User: The target is a nucleotidyltransferase family protein from Sphingomonadales (possibly one domain of it), and the binder is a 78-residue minibinder.
Target sequence: MARTALTSAETVGAIVLAAGRSTRMGQPNKLLVDLCGAPVITRTVDALIAAGLPPPLVIVGHMASSVRAALDGRLVQFADVPDYADGMSRTLIAGLAAAPNHWRAALIVLGDMPTVTAATLAEIARAADADNRVVVPTQGGRRGNPVAWGRAHWPRLGALTGDRGARTLLDDTNFIEVATSDGGIHVDVDTSAALAALRRTYSSS
Starting binder: MNQFNPGSEKDKQKALRILLRRMVRVSGGKSAEEIIRLIEDYFKEPSNPFIARFEAKISWVISHFGLTEEEFLRDLAK

Co-folded model of the target and the binder:
């Protein structure tokens, strides 16, 4: 059997950054806060699963057993980051190191962005079609997350330090944009007001 | 700390069960046996758009657990 069609679908994956303390809103870990019947992290990962990607690689640290439990019954991969307190760069570096060798590119997904749609995620992944491709979603001309990074760029990502995220490199990077109507590329859960607003959105549907 | 150890028969069976159950649920009425047959057909002629949605996950299971397509189909049917 020819394996070429299967290999193209399996070579772009997601690294989910879920290791940080995430203690805003007075909760031990905001990723575990319920959003209309499921934890925030569960909704983030479920969209990736629905996007047709390989099992997402979820990077855990703070309250790792609880984050794992929130994803029980799902086809996901995990990697631990014992030094997660040293900053977001440690989580990202661990994810890049744990990523399957055959991934040509990776979406760097923040665990607290539960409203990015499966369709948007699939479109970003599809556009990440070369080792040197970087794909940035835009909505109304405004850049959002997640960004897909071709494997040729992973050494630059691995050189980040402290709490610097991957997006700090974009000004020095050739990338393409994928225009979407999906406002979820701009929405994270970082305040009680943001959470309440999202709850109203799900409840009114 | 991988949820699915490549050398674990228990973890292989868990991954296969998760995959098949999701495919059955998303199919809106197809049986597990019918899904397995559609996957077998897809290995011969990759044209079915429903199976294509799961291609990356099927490929991951095969590669992660070191299976042939024949072994995957056999184990999925258990």
């Amino acid at each position: 059997m020819a394996r070429t069609a299967l290999t193209s679908a399996e070579t772009v994956g997601a690294i989910v950054l879920a290791a940080g303390r995430s203690t805003r809103m007075g909760q031990p870990n905001k990723l575990l806060v319920d959003l209309c019947g499921a934890p925030v992290i569960t909704r983030t990962v479920d969209a990736l699963i629905a996007a047709g990607l390989p099992p997402p690689l979820v990077i855990v640290g703070h309250m790792a057993s609880s984050v794992r439990a929130a994803l029980d019954g799902r086809l996901v991969q995990f990697a631990d980051v014992p030094d997660y307190a040293d900053g977001m760069s440690r989580t990202l570096i661990a994810g890049l190191a744990a990523a399957p060798n055959h991934w040509r590119a990776a979406l760097i997904v923040l665990g607290d962005m539960p409203t990015v749609t499966a369709a948007t995620l699939a479109e970003i992944a599809r556009a990440a079609d070369a080792d040197n491709r970087v794909v940035v979603p835009t909505q109304g001309g405004r850049r959002g997350n997640p960004v897909a990074w071709g494997r040729a760029h992973w050494p630059r990502l691995g050189a980040l330090t402290g709490d610097r995220g991957a997006r700090t490199l974009l000004d020095d990077t050739n990338f393409i944009e994928v225009a979407t109507s999906d406002g979820g590329i701009h929405v994270d859960v970082d305040t009680s007001a943001a959470l309440a607003a999202l709850r109203r959105t799900y409840s009114s549907s | 700390m991988n949820q699915f150890n490549p050398g674990s028969e228990k973890d292989k069976q868990k991954a296969l069960r998760i995959l098949l159950r999701r495919m059955v649920r998303v199919s809106g009425g197809k049986s597990a046996e019918e899904i397995i047959r559609l996957i077998e057909d897809y290995f011969k002629e990759p044209s079915n758009p429903f199976i294509a949605r799961f291609e990356a996950k099927i490929s991951w299971v095969i590669s992660h657990f070191g299976l042939t397509e024949e072994e995957f189909l056999r184990d999925l049917a258990k």
The structures and binding outcomes here are computed from modelled complexes of the two proteins, not measured. The first step is Val61→Ile, in the binder's helix 3. What does it do?

Reply: It is predicted to destabilize the complex severely, so the start remains the best design so far. Val61 only grazes the target's Leu75, and with Ile61 the model finds no trustworthy placement for the binder. One extra carbon at the interface's edge doesn't obviously explain so large a loss, and neither do the contacts.

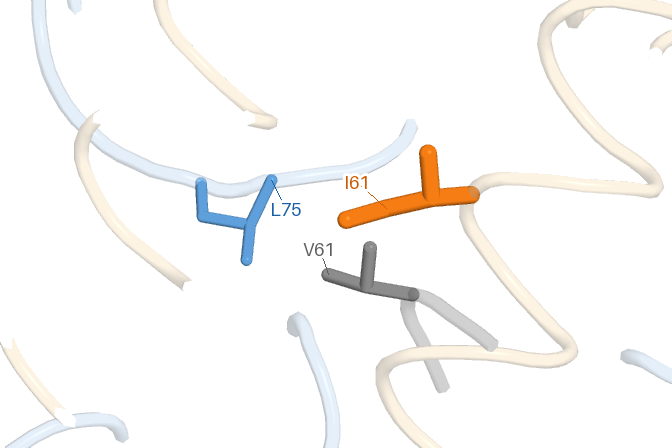
Val61→Ile beside the target's Leu75, with the old side chain gray, the new one orange and the target's residue blue. Each close-up shows one of several predicted models, with close polar atoms joined by dashes; the text follows the consensus of the predictions, so the two can differ.

User: Now Arg22→Val on the starting design. Arg22 is in helix 1, lying against the target's Ile49.

Reply: Predicted affinity decreases sharply, and the swap is dropped. The binder's position becomes uncertain, so no new contacts can be read. Val is much shorter than Arg, and probably covers less of the target's surface around Ile49.

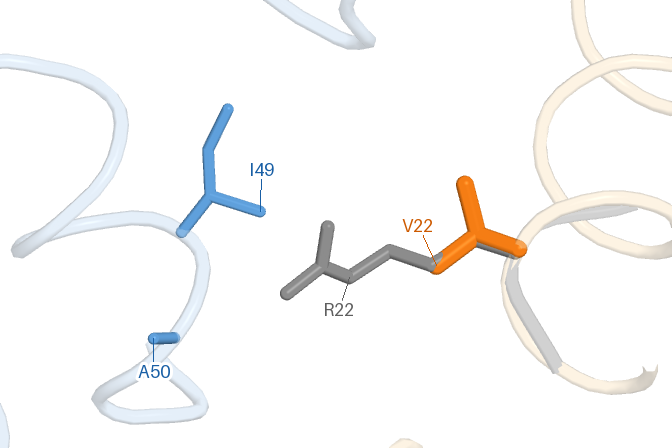
Arg22→Val laid onto the earlier design's pose, with the target's Ile49 and Ala50.

User: Next is Gln3→Asp, in the loop at the binder's start, where Gln3 rests on the target's Phe78.

Reply: This one is far inferior by the score, and the start is kept. The modelled interface loses its definition. Asp puts a negative charge where a neutral side chain lay against an aromatic ring, which may be a poor exchange.

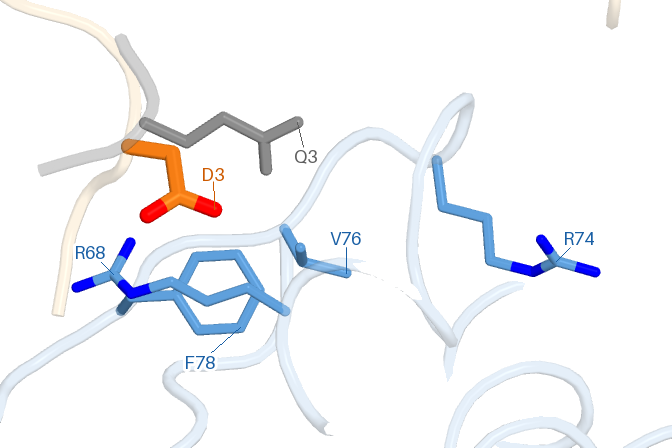
Gln3→Asp laid onto the earlier design's pose, with the target's Arg68, Arg74, Val76 and Phe78.

User: What if Val61→Ile is paired with Ile62→Arg? Both are in helix 3, and Ile62 has no lasting contact with the target.

Reply: The pair is expected to reduce affinity greatly, so neither swap is carried forward. Again the binder has no reliable placement. Val61→Ile already fails by itself on this design, so the pair can't show what Arg62 adds. Since Ile62 doesn't hold the target, its contacts offer no explanation.

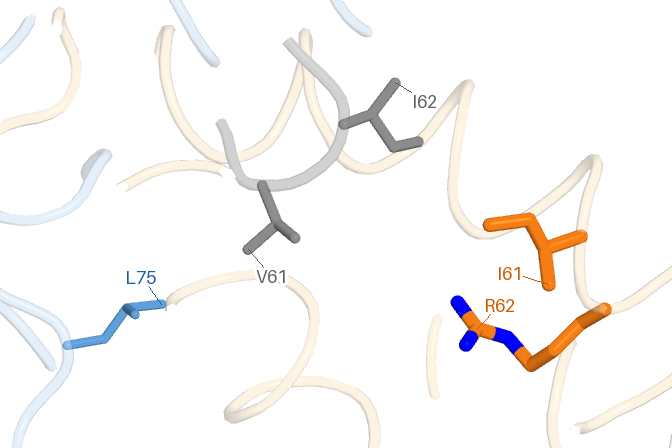
Val61→Ile + Ile62→Arg laid onto the earlier design's pose, with the target's Leu75.

User: And Glu45→Asp + Ser63→Asn? Glu45 is in a loop, Ser63 in helix 3, and neither steadily touches the target.

Reply: Predicted affinity falls a long way, and the start stands. Both swaps are mild: Asp keeps Glu's charge, and Asn stays polar. Even so, the model loses confidence in where the binder sits. The contacts give no reason, and the two effects can't be separated.

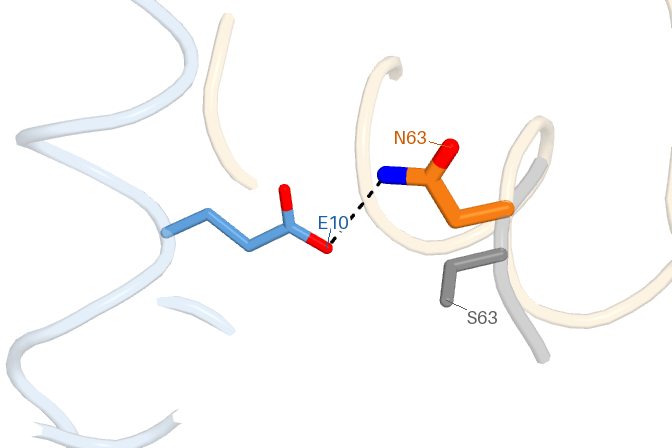
Ser63→Asn, from the step that pairs it with Glu45→Asp, near the target's Glu10.

User: Try Glu55→Trp. Glu55 is near the beginning of helix 3, with no steady contact of its own. Could a large aromatic ring find one?

Reply: Not in this model: the swap is predicted to destabilize the complex strongly and is left out. No dependable interface forms, so there is no sign of Trp55 gaining a hold. Glu55 had no target contact to lose, which leaves the cause open.

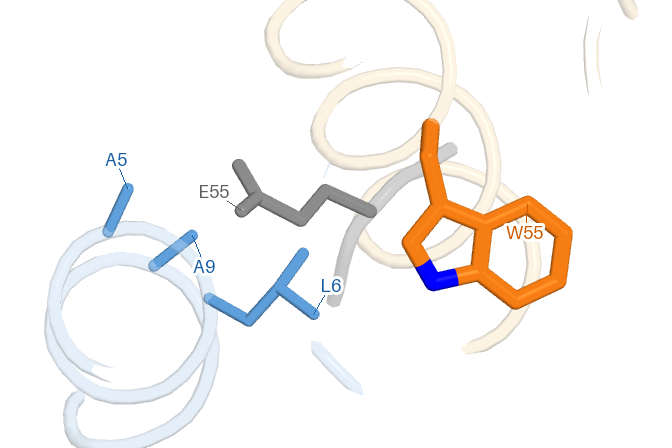
Glu55→Trp laid onto the earlier design's pose, with the target's Ala5, Leu6 and Ala9.

User: Then Ser59→Trp, also in helix 3. Ser59 hydrogen-bonds to the target's Glu10 and lies against it.

Reply: By the score it is far inferior, and Ser59 stays. The modelled placement breaks down. Trp is much larger than Ser, so a likely reason is that it doesn't fit where the small side chain sat close to Glu10.

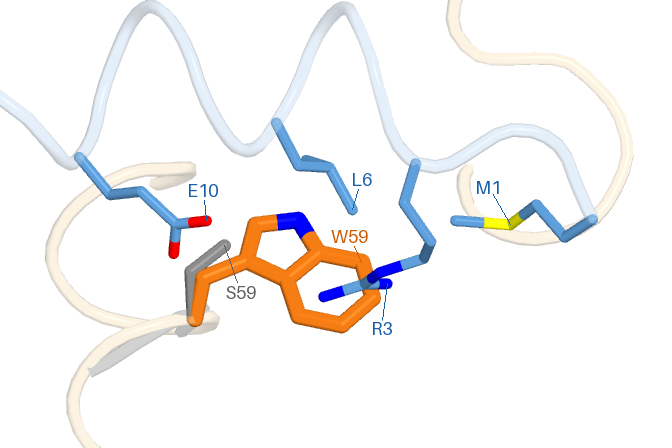
Ser59→Trp laid onto the earlier design's pose, with the target's Met1, Arg3, Leu6 and Glu10.

User: Back on the starting design, how does Glu55→Ala + Ser63→Asn fare?

Reply: A large drop in affinity is expected, so both are set aside. The binder's pose is again unreliable. Neither original residue steadily touches the target, so the contacts don't account for the loss. Small Ala does no better than bulky Trp at position 55, though here Asn63 comes with it.

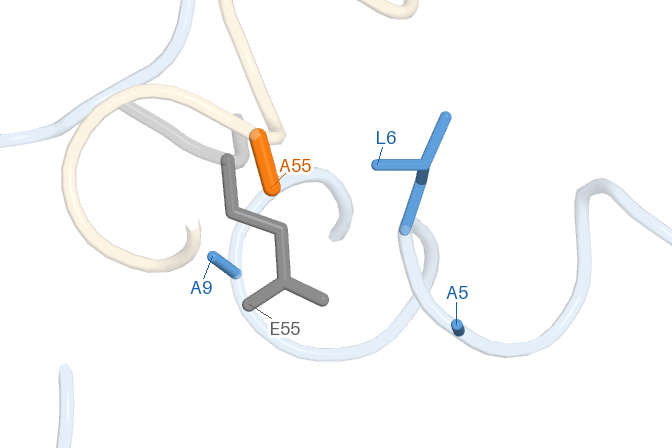
Glu55→Ala, from the step that pairs it with Ser63→Asn, near the target's Ala5, Leu6 and Ala9.

User: Now two neighbours in the first loop, Asn2→Gln + Gln3→Arg. Asn2 just reaches the target's Phe78, and Gln3 lies against it.

Reply: The double swap is predicted to weaken binding badly, and the start is retained. The model can't place this variant with confidence. Arg3, like Asp3 before it, brings a charge to Phe78, which may be part of the trouble. Gln2 changes at the same time, so the blame can't be assigned.

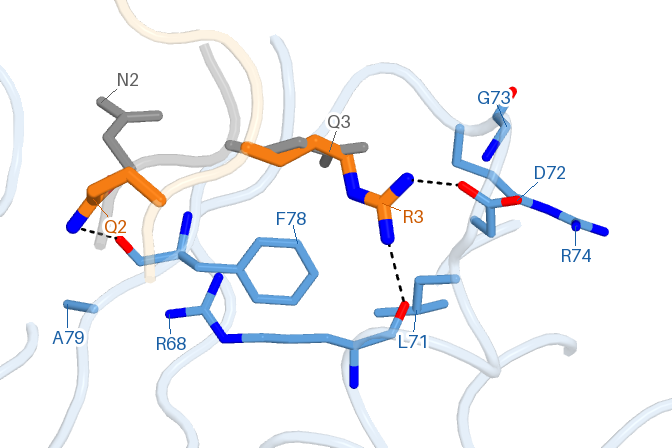
Asn2→Gln + Gln3→Arg near the target's Arg68, Leu71, Asp72, Gly73, Arg74, Phe78 and Ala79.

User: Glu55→Trp again, this time with Glu69→Val. Glu69 is in helix 4 and forms a salt bridge with the target's Arg3.

Reply: Much lower affinity is predicted, and neither swap is kept. No convincing interface is modelled. Uncharged Val can't form a salt bridge with Arg3, a plausible cost. But Glu55→Trp is just as damaging on its own, so this step doesn't isolate what Glu69 is worth.

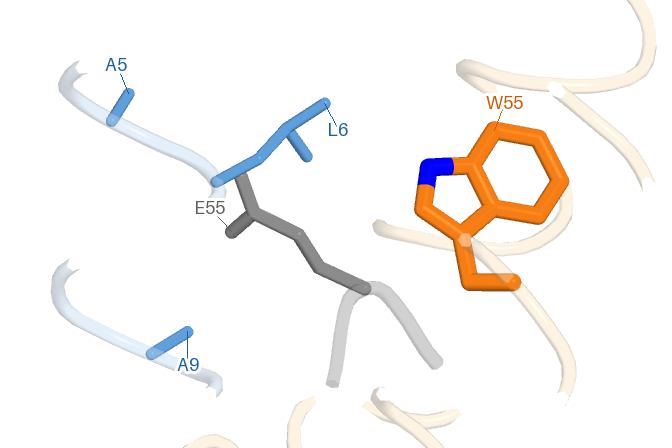
Glu55→Trp, from the step that pairs it with Glu69→Val, laid onto the earlier design's pose, with the target's Ala5, Leu6 and Ala9.

User: Next, Tyr42→Gln + Lys57→Tyr. Tyr42, in helix 2, has no steady target contact. Lys57, in helix 3, hydrogen-bonds to the backbone of the target's Ile49 and Leu53, and lies against Ile49.

Reply: The pair is strongly destabilizing in the prediction, so the start remains the best design so far. The binder loses its settled position. Tyr57 is bulkier and less flexible than Lys, and may not replace those backbone hydrogen bonds. With Tyr42 changed too, that stays a guess.

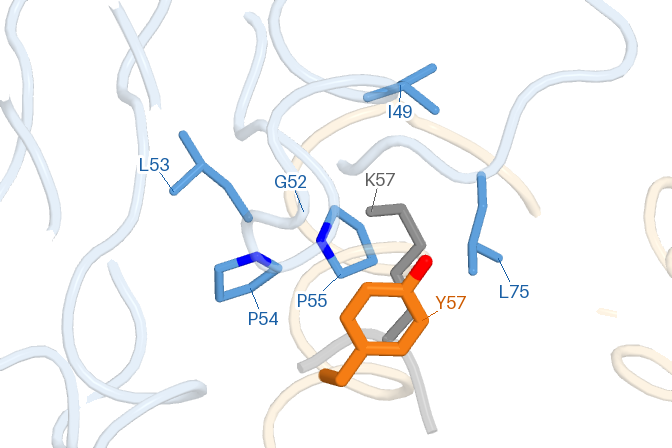
Lys57→Tyr, from the step that pairs it with Tyr42→Gln, laid onto the earlier design's pose, with the target's Ile49, Gly52, Leu53, Pro54, Pro55 and Leu75.

User: Trp60→Val is next. Trp60, in helix 3, covers the target's Pro55 and Gln77.

Reply: Predicted affinity drops steeply, and Trp60 is kept. The model no longer supports a definite interface. Val is still greasy but far smaller, so it probably can't cover both Pro55 and Gln77 as the broad aromatic ring does.

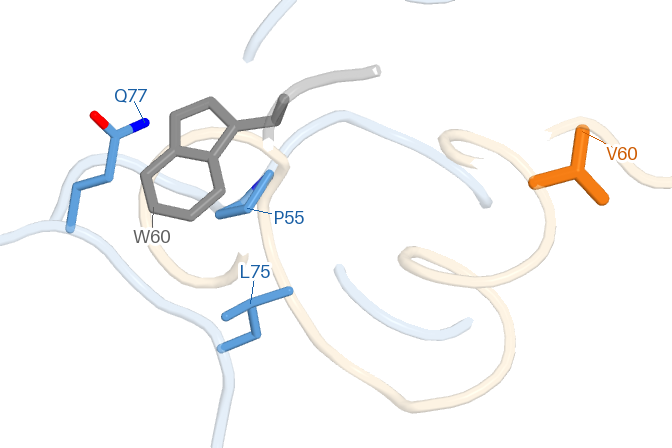
Trp60→Val laid onto the earlier design's pose, with the target's Pro55, Leu75 and Gln77.

User: What about Ile18→Ala in helix 1? Ile18 nestles against the target's Gly73, Arg74 and Leu75.

Reply: It is far inferior by the score, so Ile18 remains. The binder's placement becomes doubtful. Ala is hydrophobic too, but it is small, and the likely cost is lost packing along that stretch of the target.

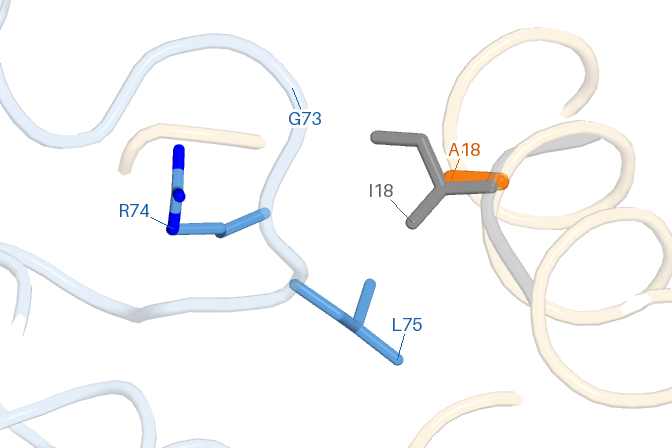
Ile18→Ala laid onto the earlier design's pose, with the target's Gly73, Arg74 and Leu75.

User: Position 57 once more, now as a single swap on the starting design: Lys57→Gln.

Reply: This is predicted to stabilize the complex greatly, and it becomes the best design so far. Gln57 keeps a hydrogen bond to the backbone of the target's Leu53 but gives up the contacts with Ile49. Nearby, Ser59 leaves Glu10 and touches Leu6 instead. That is no richer a set of contacts, so they don't explain the gain. One possibility is that neutral Gln is easier to bury than charged Lys.

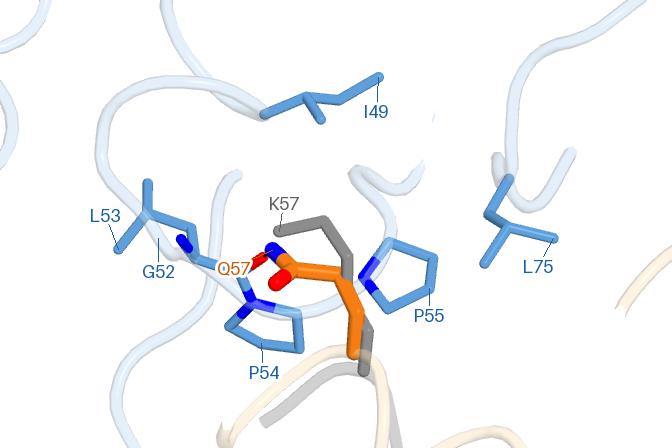
Lys57→Gln near the target's Ile49, Gly52, Leu53, Pro54, Pro55 and Leu75.

User: With Gln57 in place, does Val61→Ile behave any differently?

Reply: Yes: predicted affinity is about unchanged, and with no gain to carry forward, Val61 stays. Ile61 just brushes Leu75, as Val61 does, while Gln57 now also reaches Leu75. The same swap was ruinous on the starting design, so that earlier loss can't be put down to Ile itself. The start may simply have been easily upset.

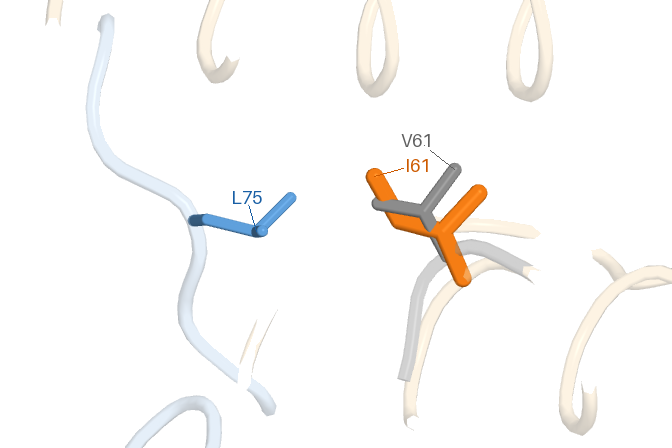
Val61→Ile in the Gln57 design, near the target's Leu75.

User: Still building on Gln57, consider Leu19→Ile + Trp60→Ser. Leu19, in helix 1, barely meets Leu75, and Trp60 covers Pro55 and Gln77.

Reply: The pair is expected to reduce affinity, a plain loss, and is not adopted. Ile19 rests more firmly on Leu75, but Ser60 keeps only Pro55. The whole binder shifts: Met1 and Asn2 pick up contacts with Pro55, Val76 and Gln77, while Ala56 loses Leu53 and Ser59 loses Leu6. Small, polar Ser probably covers too little surface, though Leu19 changes as well.

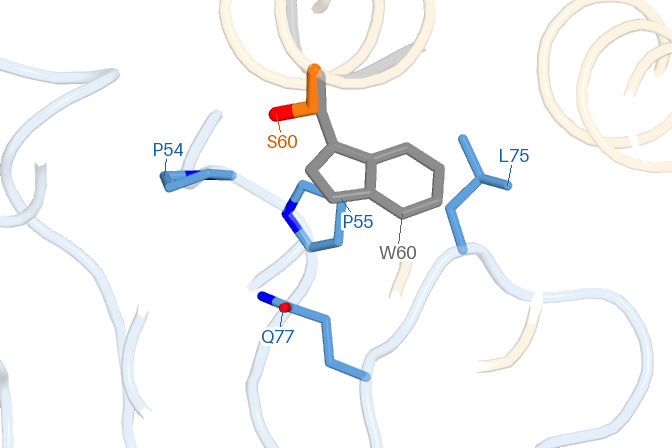
Trp60→Ser, from the step that pairs it with Leu19→Ile, near the target's Pro54, Pro55, Leu75 and Gln77.

User: Ile18→Ser on the same Gln57 design?

Reply: It is predicted to be much worse, so Ile18 stays. Ser18 makes a hydrogen bond to the backbone of Gly73, but the packing against Gly73, Arg74 and Leu75 is gone. Arg22 gains a salt bridge with the target's Asp46, and Gln57 touches Leu75, yet neither makes up the deficit. The likely lesson is that one polar contact is no substitute for Ile's hydrophobic bulk.

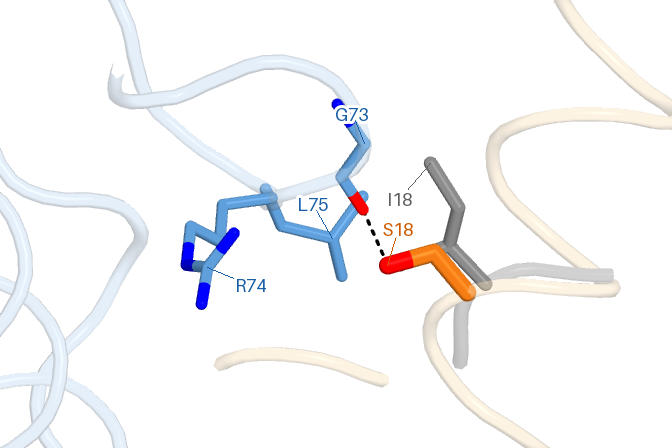
Ile18→Ser near the target's Gly73, Arg74 and Leu75.

User: Now Arg21→Lys + Arg22→Tyr, side by side in helix 1. Arg21 has no steady contact, and Arg22 lies against Ile49.

Reply: Predicted affinity increases, and the pair joins Gln57 in the best design so far. Tyr22 hydrogen-bonds to the target's Asp46 and packs against Asp46, Ile49 and Arg74. Gln3 also gains a hydrogen bond to the backbone of Val76. There are costs: Gln57 gives up its bond to Leu53 while meeting Pro55, Trp60 leaves Gln77, and the binder's Arg25 sits near Arg74, like charge to like. Tyr22's aromatic, polar side chain is the probable source of the gain, but Lys21 was never tested apart from it.

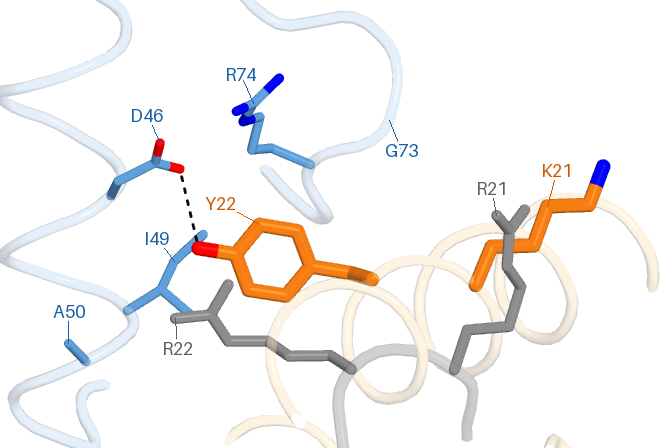
Arg21→Lys + Arg22→Tyr near the target's Asp46, Ile49, Ala50, Gly73 and Arg74.

User: That was the last step. Which design finishes best?

Reply: The one carrying Lys57→Gln, Arg21→Lys and Arg22→Tyr, predicted to be far better than the start.
Final binder: MNQFNPGSEKDKQKALRILLKYMVRVSGGKSAEEIIRLIEDYFKEPSNPFIARFEAQISWVISHFGLTEEEFLRDLAK

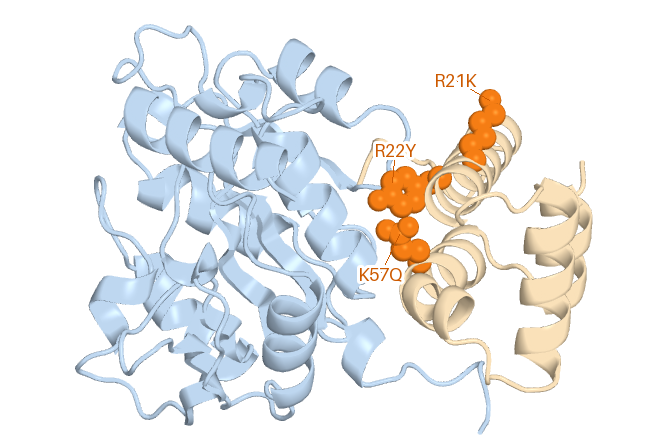
The whole final complex, with the target pale blue, the binder pale orange and the side chains that differ from the start as orange spheres.

User: So what does this target want from a binder?

Reply: The predictions favor a hydrophobic core with well-placed polar contacts around it. At position 18, facing Gly73, Arg74 and Leu75, they favor a bulky aliphatic residue: both Ala and Ser lose heavily. At 60, over Pro55 and Leu75 in the final model, they favor broad Trp; Val fails, and Ser does worse alongside a second swap.

Position 22 seems to want reach plus polarity. Tyr can meet Ile49, Asp46 and Arg74 together, while Val is too small, though Tyr's gain came with Lys21. Position 57 favors neutral, flexible Gln, which in the final model hydrogen-bonds to the backbone of Leu75.

Position 3 favors neutral Gln against Phe78; both charged replacements lose, one of them in a pair. Position 59 favors small Ser beside Glu10 over bulky Trp. Glu69 keeps its salt bridge with Arg3 in the final model, but its value was never isolated.

What to avoid, then, is shrinking the hydrophobic anchors, crowding Ser59 or placing a charge against Phe78. Some caution is due: most of the failures were seen only on the starting design, where even mild swaps away from the interface were costly. Val61→Ile went from ruinous to neutral once Gln57 was present, so a swap that fails on a fragile design may deserve a second look on a sturdier one.